# Nanobody substitutions against a uracil-DNA glycosylase

A binder for this site on a Rhodobacterales uracil-DNA glycosylase faced a mixed surface, with arginines and polar loops lying among prolines and aromatic rings. Burying such a surface strips water from its charged and polar groups, a cost that well-placed partners must repay.

Target sequence: MTDDIASLREAIRACRICADRFAATRTRHAPRPVPWFDAGARILVCGQAPGLRVHEAGKPFHDRSGDRLRDWMGIGPETFYDTTRVAVVPTAFCFPGYDAKGSDLPPPPICWETWHHRVLDALGAAPLRILIGGYAFRRHLGDARPVREVVADWERLAPGTFVLPHPSWRNTAFLRRNPFVEAELVPALRTAVAAALSGGR

Starting nanobody: QVQLVESGGGLVQSGDSLRLSCTASGRTSSIEVMGWYRQAPGKRRELVADITTLGETEYADSVKGRFTISRDNTKDTVYLQMNSLKPEDTAVYYCNAYVLDTEIDYWGKGTQVTVSS

Structure prediction before any mutation:
């Protein structure tokens, strides 16, 4: 019934469904899925899709955005990258590419439709779920409101689920204008992360 | 879903002014930040100025006091008034629009600004 997690992870790594789609983008790249999860994870981190740097490294959040996310969570890289503690499951496992002008393409819906239900079933319920950005909000919550409205409503879902704006440097002005994120949401998130990890031995 | 069209670039002399404009079309209601980046030959693309839907601005230190960004939300257009231009301002200037809801940056094709001494 539920897939074996190791077999599922390897099937995702081997996925070539989007090969023609990616070959037609400006980057003309091959699929390089980044599945980063294992059984027993206490924290589920759900973002949008790998960027180019993540695609090249094969390691999620291996960038400045990841540094900010880990700081918000109050953990270091050793803990974040430990798949027995933290699972990273974006709405698409592959870097989608760039259009002709260099703009990011959205996560392909086929990736979600093919893999996501199976992955979530195999992982089971984690005590803490961290959703990052509008694609994750729509997929996991069915919430299509603007990101600023969903994030402003964060207390309704805490402490089991946290909703975050993307930790990109591009959101620094947004964070400045919405100080409750760093003053209220982030401290609550740090507490929830510590609790999830201490209970999950 | 967002297209950006820049205009206003050109060749000018040191001390001159130029005004760049960039008009967004498509699904523009989700744009949180519009701005201008520039890239000189052999250098990385750098922020020049950006502006939010509420009129909040940021400027690179190198252009403060000389450049002014403004935005007309009714026309989905951003402007960069560039005064007291220097040869160091020579670059391709790219319009950028950041969509908060999808976290996608959209880019224009760029417009060349060349400042001769």

All structures and binding effects here were computed rather than measured, and may be mistaken. Numbering runs sequentially along each chain and follows no antibody scheme.

## Step 1: Ser101

The binder received serine in place of Asp101, a CDR3 residue that lay against the target's Pro146 and hydrogen-bonded to its Val147 backbone. This made for a worse predicted binder. No reliable pose emerged; serine, shorter and uncharged, perhaps could not replace that bond.

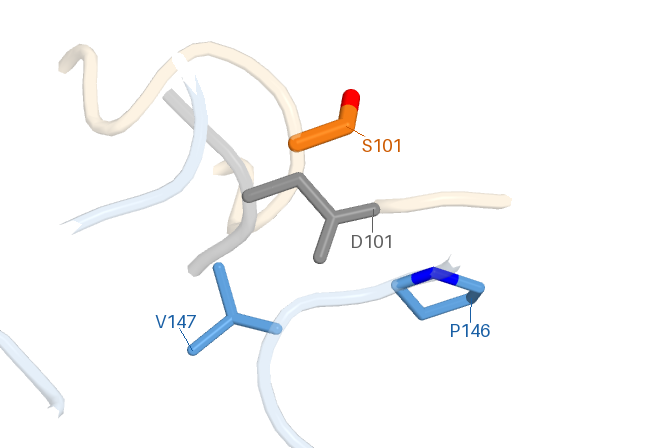
Serine in place of Asp101 near target Pro146 and Val147, with the old side chain gray, the new orange and target residues blue. These views use one predicted model apiece and draw its polar contacts as dashes; only those that persist from model to model count as bonds in the text.

## Step 2: Leu98

Leucine went in place of CDR3's Tyr98, which rested on the target's Arg170 and Asn171 and hydrogen-bonded to the latter. The variant was predicted to bind less well. Its placement was uncertain, plausibly because leucine offers neither a flat ring nor a hydroxyl.

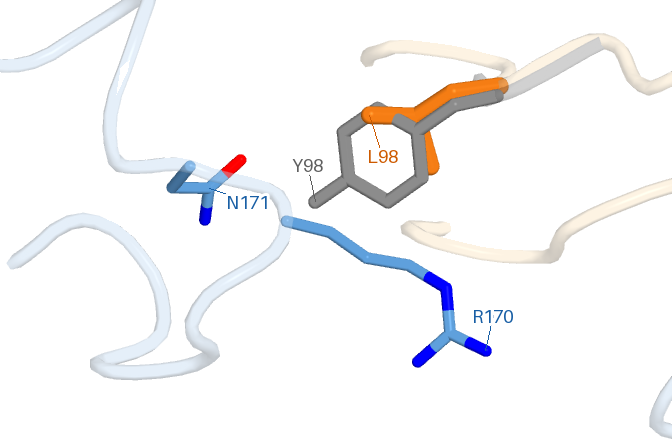
Leucine in place of Tyr98 near target Arg170 and Asn171.

## Step 3: Glu101

This step put glutamate in place of Asp101, the binder's contact with target Pro146 and Val147. In the prediction, it seemed to hurt binding. The pose was unresolved despite the conserved charge, suggesting that side-chain length mattered.

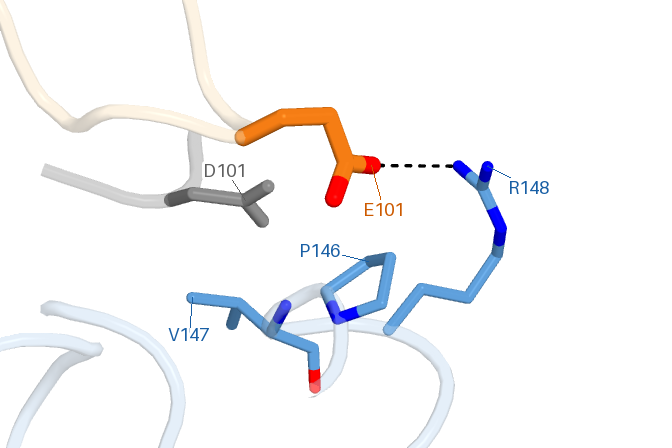
Glutamate in place of Asp101 near target Pro146, Val147 and Arg148.

## Step 4: Ile33

Isoleucine stood in place of CDR1's Val33, which had no consistent target contact. Predicted affinity decreased relative to the best design so far. No dependable pose was found, and the contacts did not explain why.

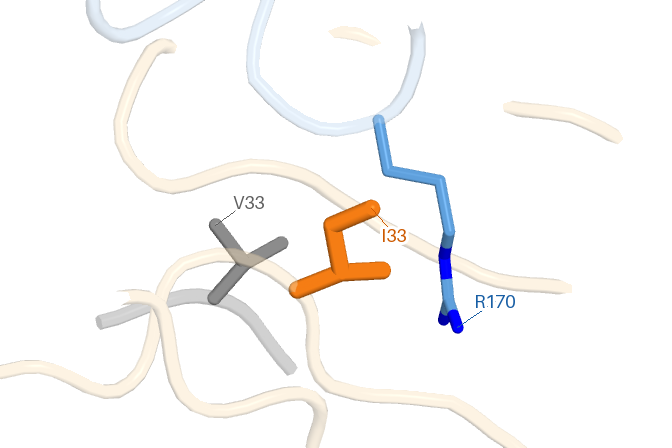
Isoleucine in place of Val33, shown with target Arg170.

## Step 5: Asp56, Ala101 and Thr104

The binder took aspartate in place of CDR2's Glu56, alanine in place of Asp101 and threonine in place of CDR3's Ile104. Glu56 had no regular partner, Asp101 held the target's Val147 backbone, and Ile104 touched the target's Asp104. The combination hurt predicted binding. The pose was uncertain, and no single substitution could be blamed.

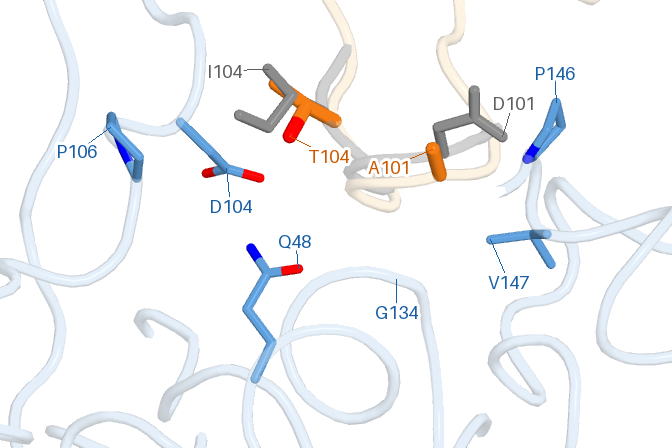
Alanine in place of Asp101 and threonine in place of Ile104, with target Asp104, Pro106, Pro146 and Val147.

## Step 6: Leu104

Leucine went in place of the binder's Ile104, which packed against the target's Asp104. The computed verdict was far better, and this became the best design so far.

Leucine kept that contact and also reached target Pro106. The binder's Asn96 gained a hydrogen bond to target Arg170, while its Asp105 traded a backbone bond with target Ser103 for bonds with target Asp104. Branching farther from the backbone than isoleucine, leucine probably let the loop settle more snugly.

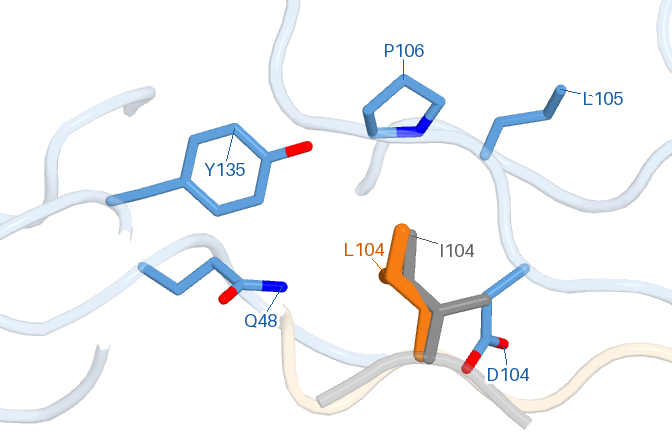
Leucine in place of Ile104 near target Asp104, Leu105 and Pro106.

## Step 7: Asp32, Ala101 and Gly105

On the Leu104 design came aspartate in place of Glu32, alanine in place of Asp101 and glycine in place of Asp105. CDR1's Glu32 and CDR3's Asp105 formed salt bridges with target Arg177 and Arg170 respectively, and Asp101 bonded to the target's Val147 backbone. Together they made for a far worse predicted binder. No credible pose remained, possibly because several acidic anchors were disturbed at once.

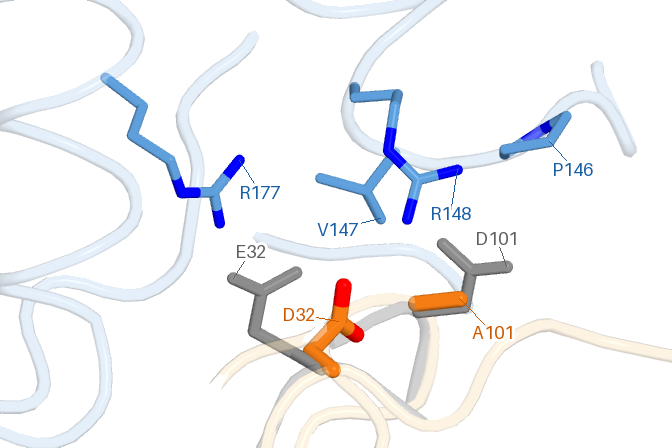
Alanine in place of Asp101 and aspartate in place of Glu32, with target Pro146, Val147, Arg148 and Arg177.

## Step 8: Asn101

The binder received asparagine in place of Asp101, which now touched target Pro146 and Val147 and hydrogen-bonded to the Gly134 and Val147 backbones. It was predicted to bind far less well.

Asparagine kept all these contacts, and the binder's Tyr106 settled onto target Ser103, so contacts alone did not explain the drop. The missing charge was a likely cause, since a carboxylate accepts backbone hydrogen bonds more strongly than a similarly sized amide.

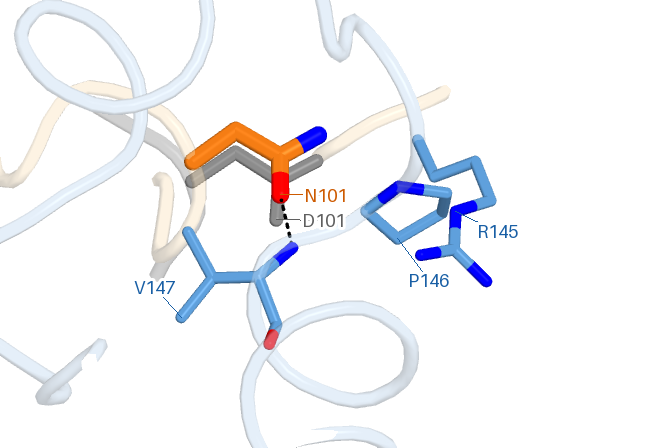
Asparagine in place of Asp101 near target Arg145, Pro146 and Val147.

## Step 9: Gln100

Glutamine went in place of CDR3's Leu100, which nestled against the target's Val147 and Phe174. This appeared to hurt modelled binding. Glutamine kept Phe174 and hydrogen-bonded to target Asn171 but lost Val147. The new bond probably did not repay the poorer nonpolar fit.

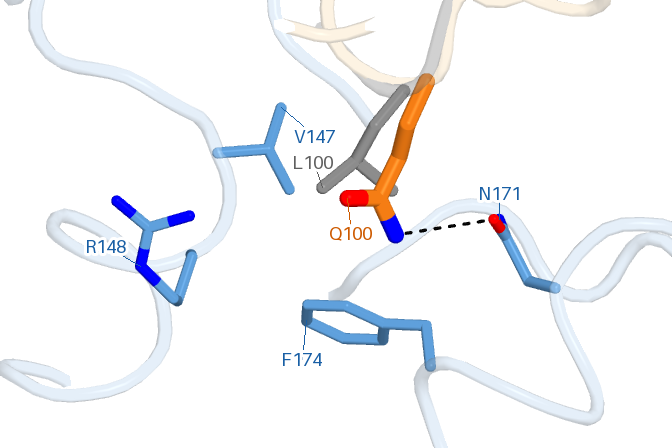
Glutamine in place of Leu100 among target Val147, Asn171 and Phe174.

## Step 10: Ile100

Isoleucine was tried in place of the same Leu100, beside target Val147 and Phe174. Predicted affinity fell below that of the best design so far. Isoleucine touched target Asn171 and Phe174 but missed Val147, suggesting that leucine's shape counted as well as its hydrophobicity.

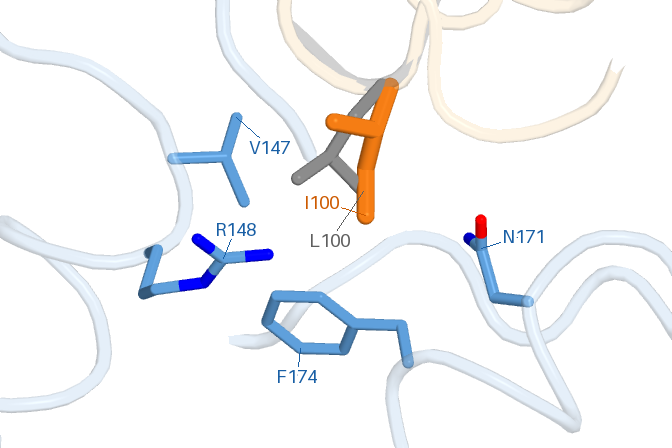
Isoleucine in place of Leu100 among target Val147, Asn171 and Phe174.

## Step 11: Ser32, Glu105 and Gly106

The binder took serine in place of Glu32, glutamate in place of Asp105 and glycine in place of CDR3's Tyr106. The acids had paired with target Arg177 and Arg170, while the tyrosine grazed target Ser103. The set badly hurt predicted binding.

The nanobody docked differently: Ser32 bonded to the target's Asp104 backbone, Glu105 moved to its Pro146 and Val147, and Gly106 had no lasting contact. Losing the salt bridges may have unseated the earlier pose.

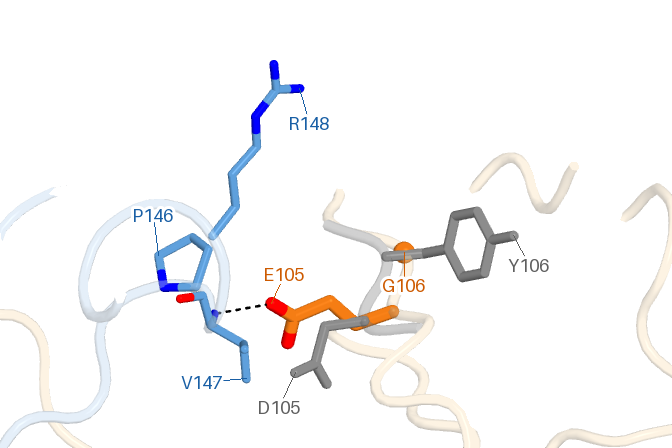
Glutamate in place of Asp105 and glycine in place of Tyr106, with target Pro146, Val147 and Arg148 and the old binder overlaid on the new pose.

## Step 12: Tyr54, Asp96 and Thr103

This step put tyrosine in place of CDR2's Leu54 and, in CDR3, aspartate in place of Asn96 and threonine in place of Glu103. Leu54 touched target Arg177, Asn96 hydrogen-bonded to target Arg170, and Glu103 lay against target His166. The computed verdict was better, and all three joined Leu104 in the best design so far.

Tyr54 kept Arg177, reached target Ala173 and hydrogen-bonded to target Arg148. Asp96 formed a salt bridge with Arg170, and Thr103 stayed on His166. The binder's Glu32 switched from Arg177 to Arg148. Better pairing with the arginines plausibly helped, though no substitution was tested alone.

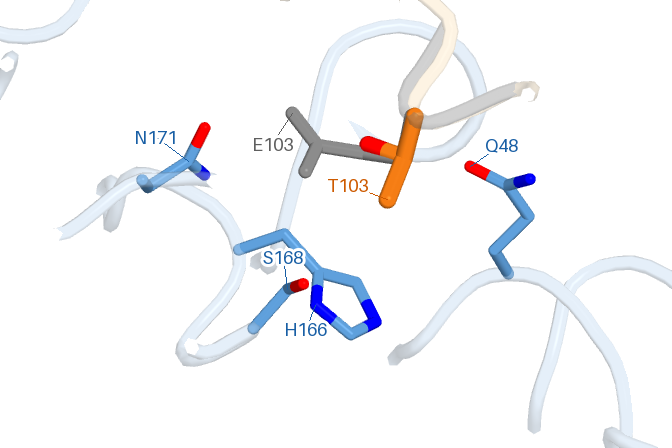
Threonine in place of Glu103 near target Gln48, His166 and Ser168.

## Step 13: Asp98, Ile100 and His106

The updated binder received aspartate in place of Tyr98, isoleucine in place of Leu100 and histidine in place of Tyr106. The old residues touched the target's Arg170 and Asn171, its Phe174, and its Ser103, respectively. The result was a far worse predicted binder. It lacked a trustworthy pose, consistent with earlier losses at positions 98 and 100, although the effects were inseparable.

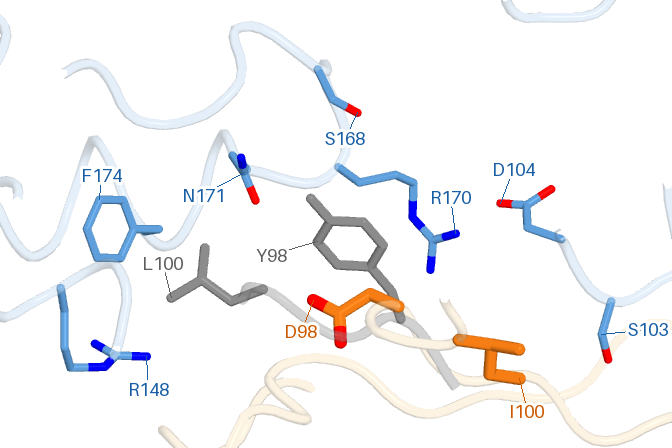
Aspartate in place of Tyr98 and isoleucine in place of Leu100, with target Arg170, Asn171 and Phe174.

## Step 14: Gly54, Ala101 and Glu103

Glycine went in place of Tyr54, alanine in place of Asp101 and glutamate in place of Thr103. These binder residues had engaged the target's Arg148, Ala173 and Arg177, its Pro146 and Val147, and its His166, respectively. The variant was expected to bind far less well. It could not be placed reliably; since earlier designs had accommodated Glu103, the other two substitutions were likelier causes.

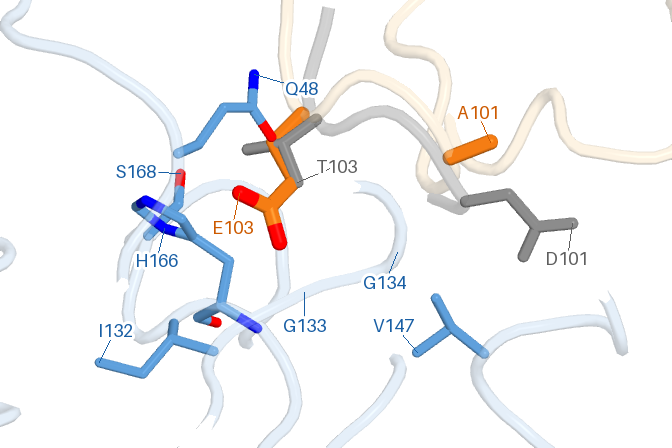
Glutamate in place of Thr103 and alanine in place of Asp101, with target Gln48, Val147 and His166.

## Step 15: Lys32, Leu103 and Met106

The binder took lysine in place of Glu32, leucine in place of Thr103 and methionine in place of Tyr106, whose target partners were Arg148, His166 and Ser103, respectively. This seemed to hurt predicted binding severely. No clear pose emerged. Lysine might have repelled Arg148, but that effect was not isolated.

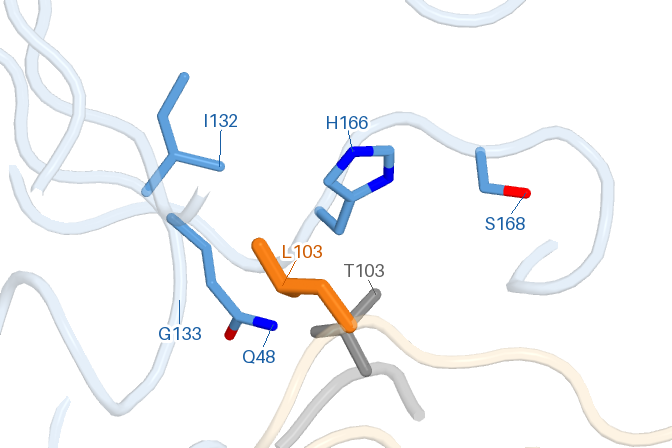
Leucine in place of Thr103 near target Gln48, His166 and Ser168.

## Step 16: Asn96, Ala101 and Asp103

Asparagine went in place of Asp96, alanine in place of Asp101 and aspartate in place of Thr103. These binder residues had contacted the target's Arg170, Val147 backbone and His166, respectively. Predicted affinity dropped sharply from the best design so far. The pose was unresolved, perhaps through lost acidic anchors, though Asp103 could also have contributed.

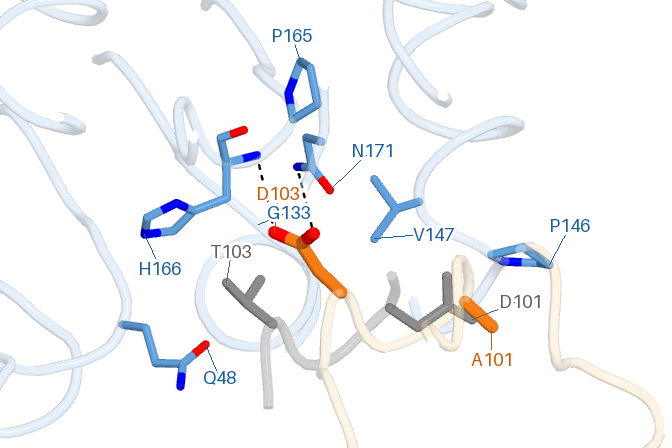
Aspartate in place of Thr103 and alanine in place of Asp101, with target Pro146, Val147 and His166.

## The resulting design

The best design overall came from step 12 and carried Tyr54, Asp96, Thr103 and Leu104. It was predicted to bind far better than the start, with a confidently modelled interface.

Final nanobody: QVQLVESGGGLVQSGDSLRLSCTASGRTSSIEVMGWYRQAPGKRRELVADITTYGETEYADSVKGRFTISRDNTKDTVYLQMNSLKPEDTAVYYCDAYVLDTTLDYWGKGTQVTVSS

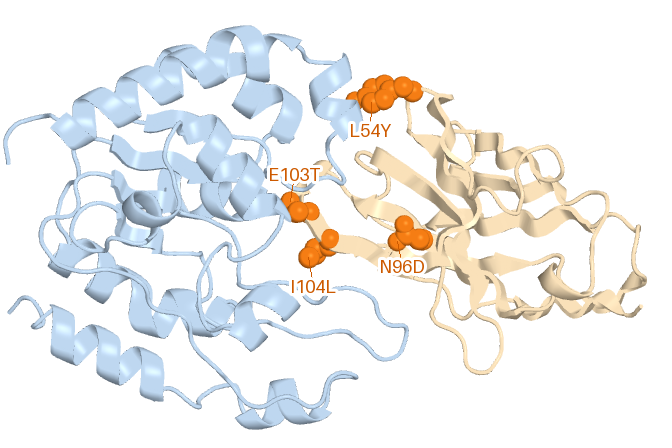
The final complex, with the target pale blue, the binder pale orange and side chains that differ from the start as orange spheres.

## What this target wanted

The predictions favored a CDR3 with closely fitted side chains. Binder position 101 wanted aspartate against the target's Val147 backbone, with serine, glutamate and asparagine each faring worse. Position 98 favored tyrosine against target Arg170 and Asn171. Leucine beat isoleucine both at 100, beside target Phe174, and at 104, beside target Asp104 and Pro106.

Around this core, the favored design met the target's arginines with acids: Asp96 and Asp105 at Arg170, Glu32 at Arg148, and Glu56 at Arg176 and Arg177. Its Tyr54 also engaged Arg148 and Arg177, and its Thr103 lay against target His166. These positions were only changed in combinations, so their individual worth remained uncertain.

The predictions argued against neutralizing or lengthening Asp101, replacing Tyr98's ring, putting glutamine at 100, enlarging Val33 to isoleucine, or disturbing several acidic anchors together.